# Substitutions in a minibinder designed against a HutD family protein

The target was a HutD family protein from Vagococcus intermedius, and the sequence used may represent one domain of it. Its binding site spanned a short helix near the N terminus, a group of strands and the neighbouring loops. All structures and binding outcomes below came from computation, and none was measured.

Target sequence: MKMGILQDYFKMNRYVEKKYIVKEEYVSTEWTGGITTELYRSPVENDPSNNQSFDFRLSTASISKKNSDFTKLAGYNRIIMSLDKPLVLDHPETSKAKKIHLKPLEAYFFSGDIETRSYGLCQDINLIYKKEINAKMVVIKNSDVKIITDKDSIHLIYAIKSSKITINYKNKSVEDLMIYSGDTVVLEIGMTINYFSIHANSLLILSELSKNQ

Starting binder, 94 residues: KTLNERFVENAMEVDDLTLEYIEKYGKLSKEFKEKRNEVMKLVKKYVKLFAKYDFMTLGDLRGDPEEIEEVEEQMEDVLEEMKEIIEEMKELLQ

Structure prediction before any mutation:
């Protein structure tokens, strides 16, 4: 039974509805086909005594091999988008004759349960999430957009170019926030945040996740 | 025993020493609290390494085996540092 110092540590890591993550704080790892950089994960820190996996994770990757195999992740779904160059995918088990051709900034959903191979060199962004979670990923480009949802939702905002947002709180207070290029912001709509707006002169990737629990 | 099991055992030993100190002296001294805070910094370090380890072993693309081994070695180093502070805490009970 956990008592004392670990309990004190994890109680201090209370959840915060708003988090700004500077790119210098990201964790990166090299693999045989490139470099993957973790932008955000939930839970942020797993309790090692429980050996729990993540609920969702957002990452970018620099792919430096023409052909790469994605890790199968049973129980997860994935959304991928190339940030710069065309990306071709296939699922050898199910669609040998049908390759998926993605333009830059085109989101593609697939199950983590199936074999997936990529073709092409690119920078991508990848959301991995448990199947119980609903998710979508969209590009916001040079448009004034209001983001409001009917239910509690988590928004992961990755800035390709420095972008401005305005956060509107339920108590009617308003906060302007600049998201600098390469940084990530996490916003949860539902408790104190009512909605937020993305200003024109923006280029960002917005990932929206809704809990079923 | 796995690295995580050793980590939990080290944490439990800190808790046992903390209770023993309070039982013997009535409250924690400044020096004992400082050692416990040093352990808390190591707890933070270990948890961050474990998150990195989890990222590389359950991540979206295959992690480099050599990099995974390096993270495991760093986790083991943290466990040894925790043991060193635990021994210092035992000395404060003298």
């Amino acid at each position: 039974m956990k008592m004392g110092i670990l309990q004190d540590y994890f109680k201090m890591n209370r959840y915060v509805e708003k988090k700004y993550i500077v790119k210098e704080e990201y964790v990166s790892t090299e693999w045989t086909g490139g470099i993957t950089t973790e932008l955000y994960r939930s839970p942020v820190e797993n309790d090692p005594s429980n050996n729990q996996s993540f609920d969702f994770r957002l990452s970018t990757a620099s792919i430096s091999k023409k052909n790469s195999d994605f890790t199968k992740l049973a129980g997860y779904n994935r959304i991928i988008m190339s940030l710069d160059k065309p990306l071709v995918l296939d699922h050898p088990e199910t669609s040998k004759a049908k390759k998926i051709h993605l333009k830059p900034l085109e989101a593609y959903f697939f199950s983590g349960d199936i074999e997936t191979r990529s073709y092409g060199l690119c920078q991508d962004i990848n959301l991995i999430y448990k199947k119980e979670i609903n998710a979508k990923m969209v590009v916001i480009k040079n448009s004034d957009v209001k983001i409001i949802t009917d239910k509690d939702s988590i928004h992961l905002i990755y800035a390709i170019k420095s972008s401005k947002i305005t956060i509107n709180y339920k108590n009617k207070s308003v906060e302007d926030l600049m998201i600098y290029s390469g940084d990530t912001v996490v916003l949860e709509i539902g408790m104190t945040i009512n909605y937020f707006s993305i200003h024109a002169n923006s280029l960002l990737i917005l990932s929206e996740l809704s809990k079923n629990q | 025993k796995t690295l995580n099991e050793r980590f939990v055992e080290n944490a439990m030993e800190v808790d046992d020493l903390t209770l023993e100190y309070i039982e013997k002296y009535g409250k924690l001294s400044k020096e004992f609290k400082e050692k416990r805070n040093e352990v808390m910094k190591l707890v933070k370090k270990y948890v961050k390494l474990f998150a990195k380890y989890d990222f590389m072993t359950l991540g979206d693309l295959r992690g480099d085996p050599e990099e995974i081994e390096e993270v495991e070695e760093q986790m083991e180093d943290v466990l040894e540092e925790m043991k060193e502070i635990i021994e210092e805490m035992k000395e404060l009970l003298q």

Binder helices 1 and 2 lay against target I5, L6, Y9 and P48. The end of helix 2 and the following loop reached across the strands toward target W31. Each trial altered the running best, initially the starting design, and was compared with it.

## Trial 1: K48H

Binder K48, in helix 2, only grazed target E45. With histidine there, predicted binding was essentially unchanged, and the starting design was kept. H48 brushed target Y9 instead, suggesting that neither side chain contributed much.

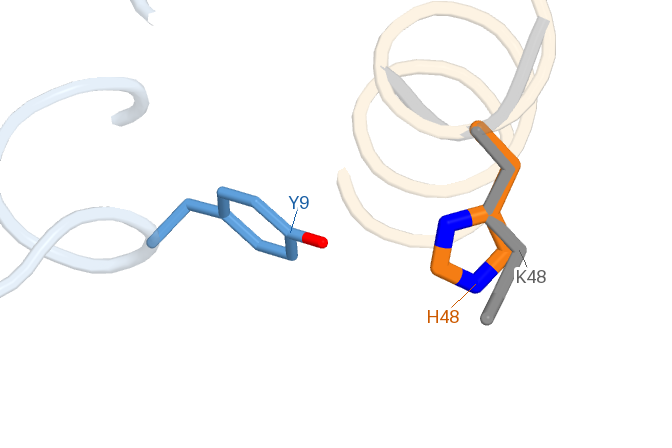
K48H near target Y9, with the old binder laid onto the new pose; close-ups show the old side chain in gray, the new in orange and target residues in blue. Dashes in these pictures mark polar contacts in a single prediction; the description keeps to bonds found in a majority of the models.

## Trial 2: F50Y

Binder F50, in helix 2, packed against target N46 and P48. The tyrosine variant was predicted to bind more tightly and became the running best. Y50 kept both contacts and added a hydrogen bond to the backbone of target Q52. Its hydroxyl probably supplied a polar anchor without sacrificing the ring's packing.

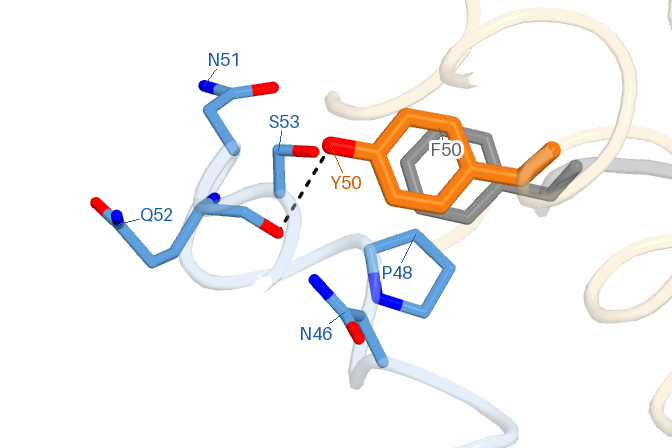
F50Y with target N46, P48, N51, Q52 and S53.

## Trial 3: A11M/Y50R/L61Y

In the binder, A11 of helix 1 touched target L6, Y50 held the target loop around P48, and loop residue L61 rested on target W31. The triple variant was predicted to bind far more weakly and was discarded. It had no reliable modelled placement. Crowding at position 11 or loss of the ring at 50 might have contributed, but the effects could not be separated.

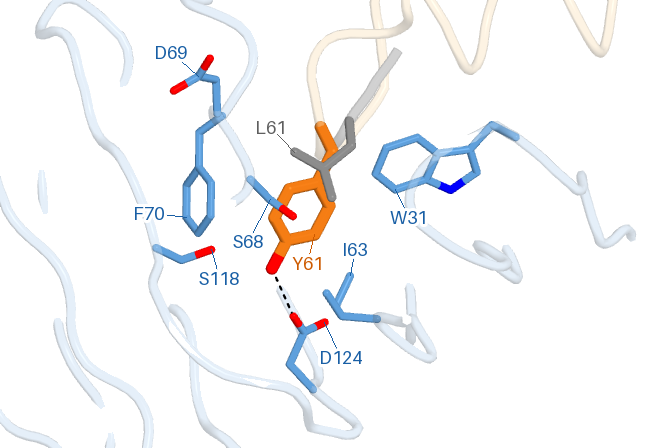
L61Y with target W31, S68, F70, S118 and D124.

## Trial 4: F7M/V8I/K48R

In helix 1, binder F7 packed on target L6 and P48, and binder V8 on target S49; binder K48 lay at the edge of target E45. Together the substitutions weakened predicted binding and were not kept. M7 scarcely reached the old ring's partners, and binder Y50 lost its hydrogen bond to target Q52. These losses apparently outweighed a salt bridge from R48 to target E45 and added packing of I8 on target P48.

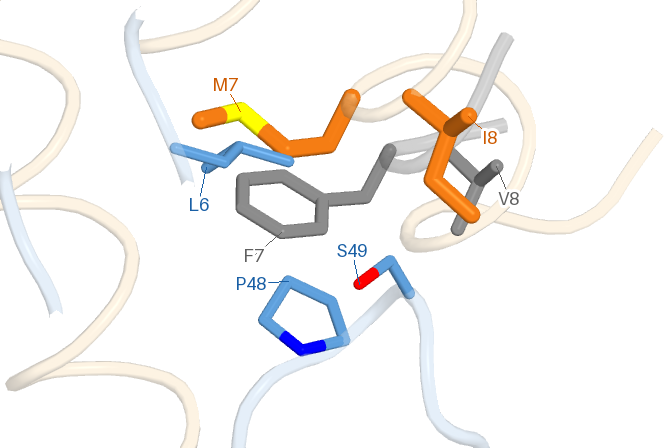
F7M and V8I with target L6, P48 and S49.

## Trial 5: D15E/K44E/L58I

Binder D15, in helix 1, touched target G4 and hydrogen-bonded to the backbone of target I5. Binder K44, in helix 2, lay against target Y9, while loop residue L58 packed on target L73 and made a backbone hydrogen bond to target R57. Much weaker binding was predicted, leaving the running best unchanged. No dependable complex emerged. A longer acid at 15 may have misplaced its hydrogen bond, although either accompanying change could have been responsible.

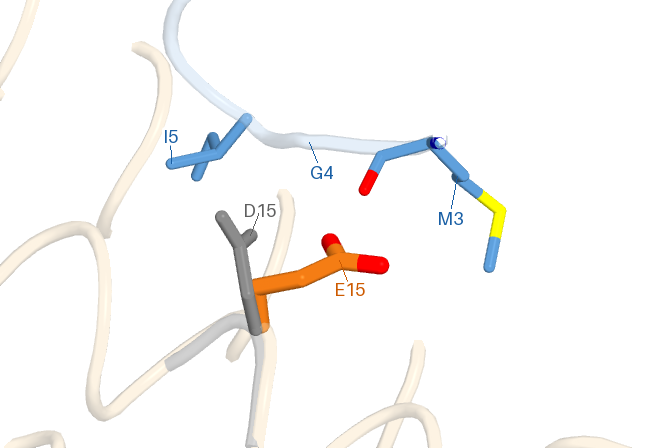
D15E near target M3, G4 and I5, with the variant laid onto the earlier design's pose.

## Trial 6: A51M/F55M/L61R

In helix 2, binder A51 made a backbone hydrogen bond to target R41, and binder F55 covered target V27, S28, T29, T36, E38 and R57. Binder L61 touched target W31. This variant was predicted to bind more tightly, and all three substitutions were carried forward.

M51 packed against target R41, V44 and E45, whereas M55 covered less surface than phenylalanine had. R61 packed on target W31 and F70, hydrogen-bonded to target S68 and S118, and formed a salt bridge with target D124. Arginine plausibly suited this site because its long stem could lie against aromatic rings while its charged tip reached polar partners. Its share of the gain was not isolated.

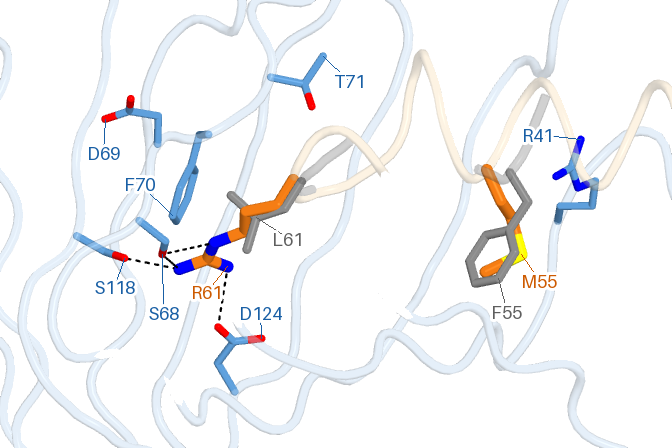
L61R and F55M with target R41, S68, F70, S118 and D124.

## Trial 7: V8F

Binder V8 packed against target S49. Phenylalanine in its place was predicted to bind far more weakly and was rejected. F8 still touched that serine, but binder N4 lost a hydrogen bond to target N51. The bulky ring may have shifted helix 1, though the contacts did not fully explain so large a loss.

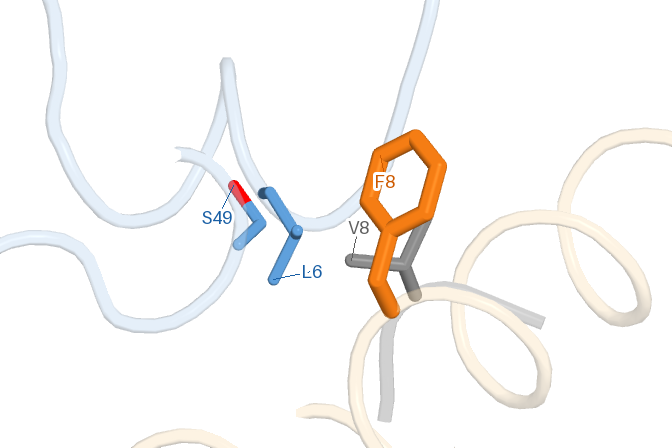
V8F with target L6 and S49.

## Trial 8: A11S

The methyl group of binder A11 rested on target L6. Serine lowered predicted affinity sharply, so alanine stayed. S11 kept the contact, and the modelled interactions offered no clear explanation. A hydroxyl may have been costly to bury against leucine; with trial 3, this suggested a preference for a small, nonpolar residue.

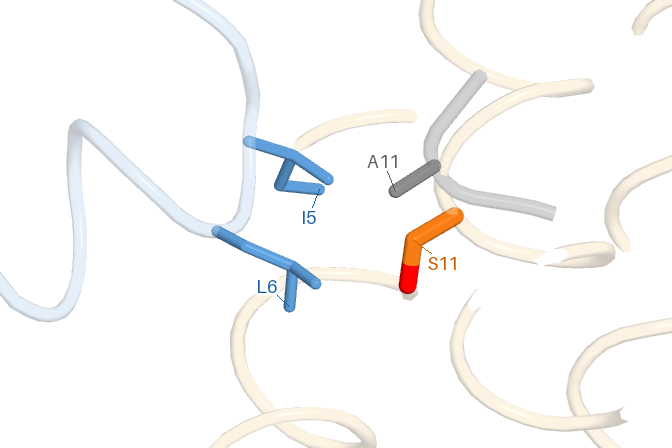
A11S with target I5 and L6.

## Trial 9: D64F

Binder loop residue D64 packed on target W31 and T32 and hydrogen-bonded to both the backbone and side chain of the latter. The phenylalanine variant was predicted to bind much more weakly and was dropped. Its position on the target was uncertain. A phenyl ring could make neither hydrogen bond, so the loop probably lost an anchor.

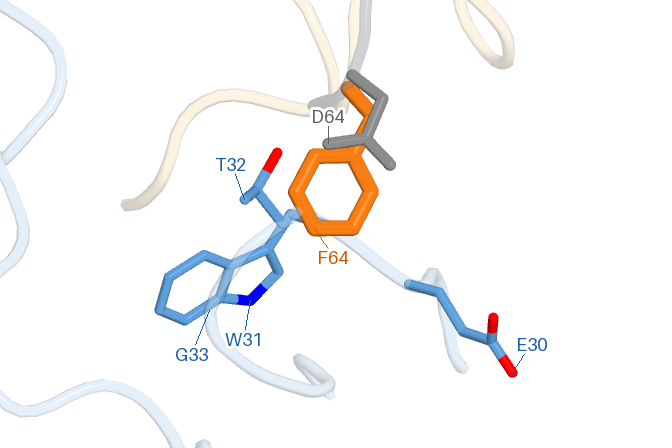
D64F near target E30, W31, T32 and G33, with the variant laid onto the earlier design's pose.

## Trial 10: V43A/L58E/E67D

Binder V43, in helix 2, packed on target L6 and Y9, and binder L58 met target R57 and L73. Binder E67, in helix 3, sat near the like-charged target E30. Predicted binding fell steeply, and the running best stood. The complex could not be modelled with confidence. Shrinking one hydrophobic side chain and giving another a charge may have undermined two separate patches.

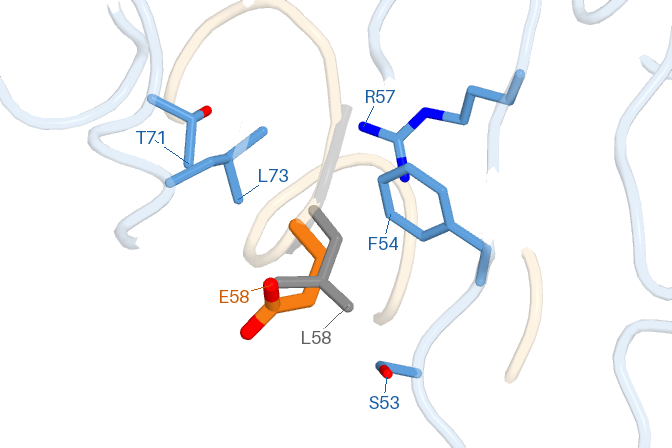
L58E with target F54, R57, T71 and L73.

## Trial 11: D54Q

Binder D54, in helix 2, formed a salt bridge with target R41 and a hydrogen bond with target N46. The glutamine variant was predicted to bind far more tightly and became the running best. Q54 hydrogen-bonded to target R41 and the backbone of target Q52. Binder Y50 and N4 also gained hydrogen bonds, to the backbones of target N51 and P48, respectively. The longer amide, able to donate as well as accept hydrogen bonds, probably seated this target loop better than the acid had.

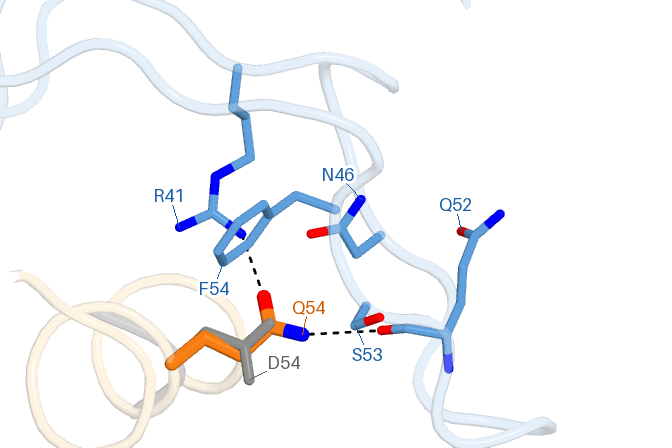
D54Q with target R41, N46 and Q52.

## Trial 12: V8I/T57P/E67H

Binder V8 touched target S49, binder T57 at the end of helix 2 skimmed target T71, and binder E67 lay near target E30. The combination was predicted to bind far more weakly and was set aside. The new residues kept similar neighbours, but the hydrogen bonds just gained by binder N4 and Y50 disappeared. Proline may have distorted the helix end, or isoleucine may have crowded position 8.

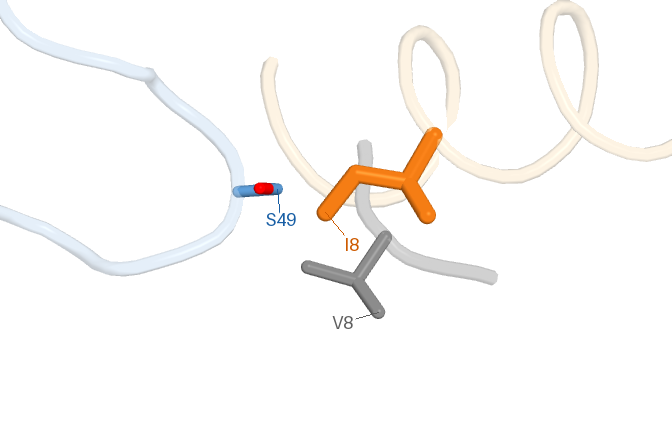
V8I with target S49.

## Trial 13: A11D/D15N/R61Q

Binder A11 and D15 contacted target residues G4 to L6, while binder R61 bridged target W31, F70 and their polar neighbours, including target D124. A large drop in affinity was predicted, and nothing was carried forward. No trustworthy pose was obtained. Placing a charge against target L6 and removing the salt bridge to target D124 were both plausible causes.

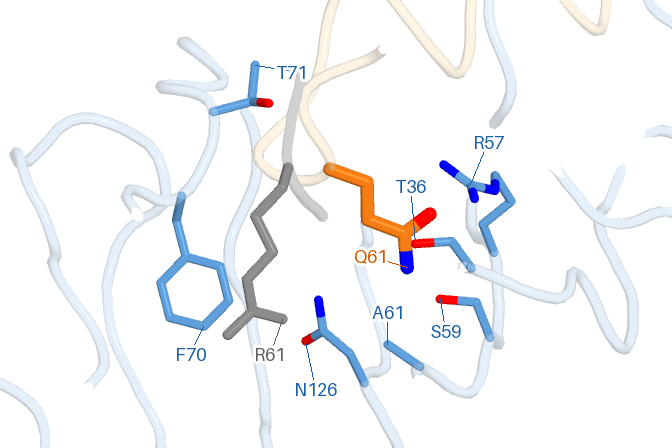
R61Q near target S59, F70, T71 and N126, with the variant laid onto the earlier design's pose.

## Trial 14: R62K

Binder loop residue R62 hydrogen-bonded through its backbone to target T71. The lysine variant was predicted to bind about as tightly, and arginine was retained. The bond persisted, as expected for a main-chain interaction when one long, basic side chain replaced another.

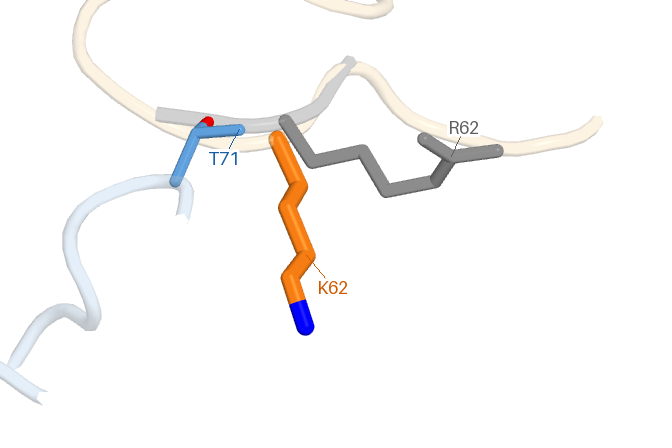
R62K with target T71.

## Trial 15: E67D

Binder E67 placed its negative charge close to target E30. Shortening it to aspartate made little difference to predicted binding, so the running best remained. D67 hardly reached the target glutamate, suggesting that the repulsion had been minor. In hindsight, this substitution was an unlikely cause of the loss in trial 10.

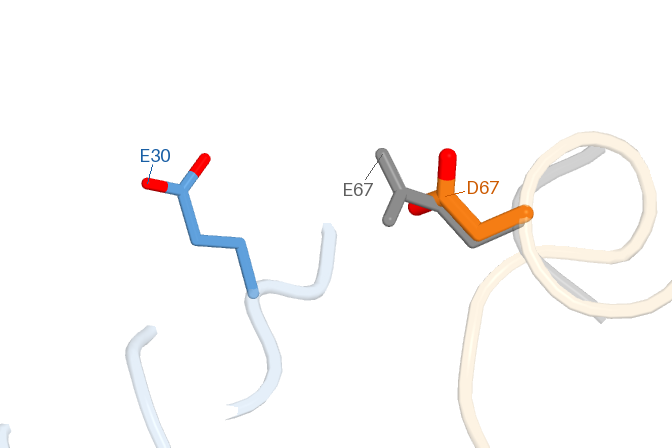
E67D with target E30.

## Trial 16: K44A/G59L/R61V

Binder K44 packed on target Y9, loop residue G59 made a backbone hydrogen bond to target T71, and binder R61 linked target W31 and F70 with target S68, S118 and D124. The variant was predicted to bind more weakly and was not adopted. A44 kept its contact, while L59 traded the hydrogen bond for packing on target F54 and R57. V61 touched target W31 and T36 but made no polar bonds. The added packing apparently failed to repay the lost polar network.

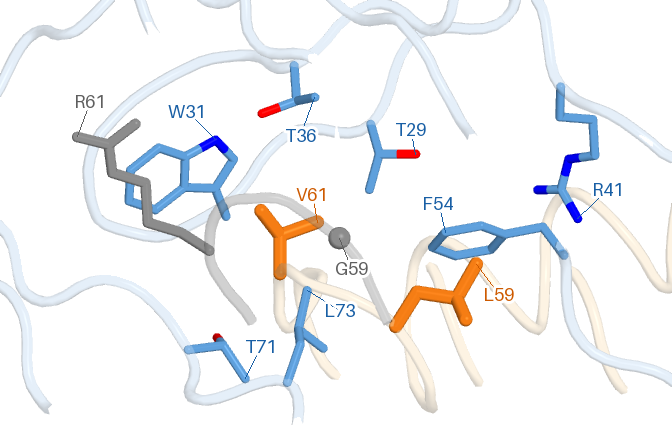
R61V and G59L with target W31, T36, F54 and T71.

## Trial 17: R36K/T57Q/D60T

Binder R36, in helix 2, packed on target I5 and formed a salt bridge with target D8. Binder T57 grazed target T71, and loop residue D60 hydrogen-bonded to target S59, T71 and N126 while lying near the acidic target D124. Far weaker binding was predicted, and the variant was discarded. K36 lost the salt bridge and most of its packing, and Q57 remained peripheral. T60 avoided the like charge and gained contacts with target F70 and R78, but lost the bond to target S59. The losses at 36 and 60 were likely contributors, though neither was tested alone.

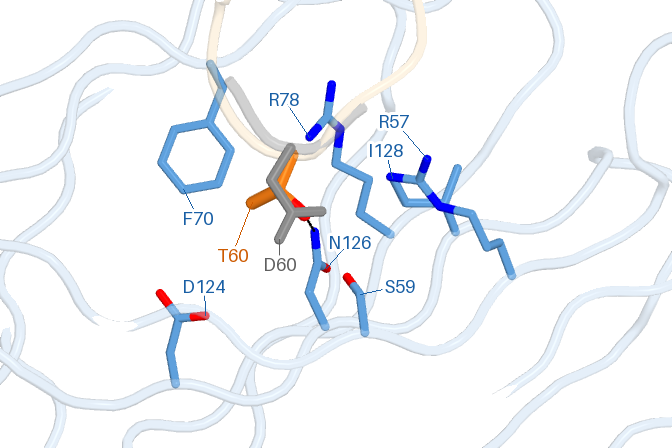
D60T with target S59, F70, R78, D124 and N126.

## Trial 18: A11N/Y46L/R61A

Binder A11 touched target L6, binder Y46 in helix 2 packed on target P48, and binder R61 made its aromatic and polar contacts around target W31. This variant was predicted to bind much more weakly and was rejected. N11 placed a polar amide against target I5 and L6, L46 made no consistent contact, and A61 retained only target W31. Each change could have contributed.

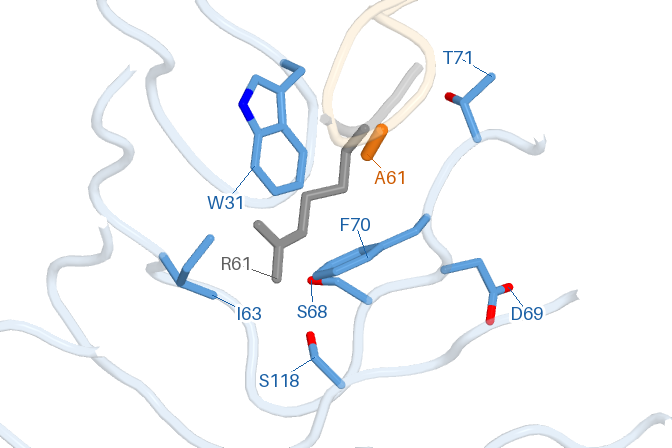
R61A with target W31, S68, F70 and S118.

## The resulting design

The best design, from trial 11, carried F50Y/A51M/D54Q/F55M/L61R. It was predicted to bind far more tightly than the starting design, with a confidently modelled interface.

Final binder sequence: KTLNERFVENAMEVDDLTLEYIEKYGKLSKEFKEKRNEVMKLVKKYVKLYMKYQMMTLGDRRGDPEEIEEVEEQMEDVLEEMKEIIEEMKELLQ

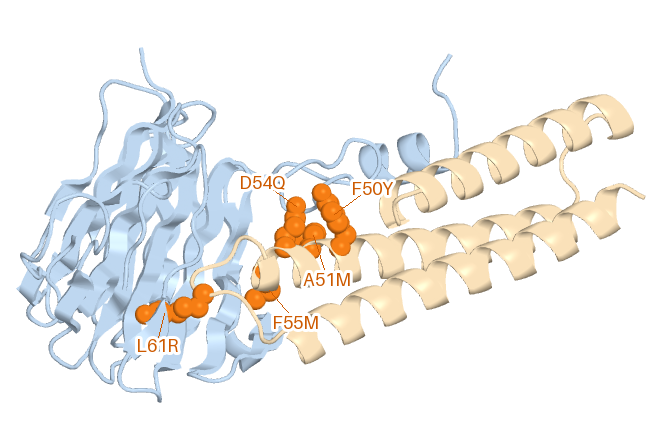
The final complex, with the target in pale blue, the binder in pale orange and side chains that differ from the start as orange spheres.

## What the predictions favored

Against the target's N-terminal helix and the loop around target P48, the predictions favored close-fitting binder side chains. Single substitutions supported alanine at 11 and valine at 8. Combined changes gave weaker support for binder F7, D15, R36, V43 and Y46.

The clearest predicted gains came from binder Y50 and Q54, which reached the backbone of target N51 and Q52. This region favored a hydroxyl-bearing ring at 50 and a neutral amide at 54, even at the cost of a salt bridge.

Across the strands, the predictions favored hydrogen bonding from binder D64 to target T32, and a long, basic residue at 61 that could meet both target W31 and D124. Binder R61 arrived together with M51 and M55, and was never varied alone. Binder positions 48, 62 and 67 tolerated the single changes tried.

The changes to avoid were a bulky ring at 8 or 64, a polar residue at 11 and, less certainly, a shorter, uncharged side chain at 61.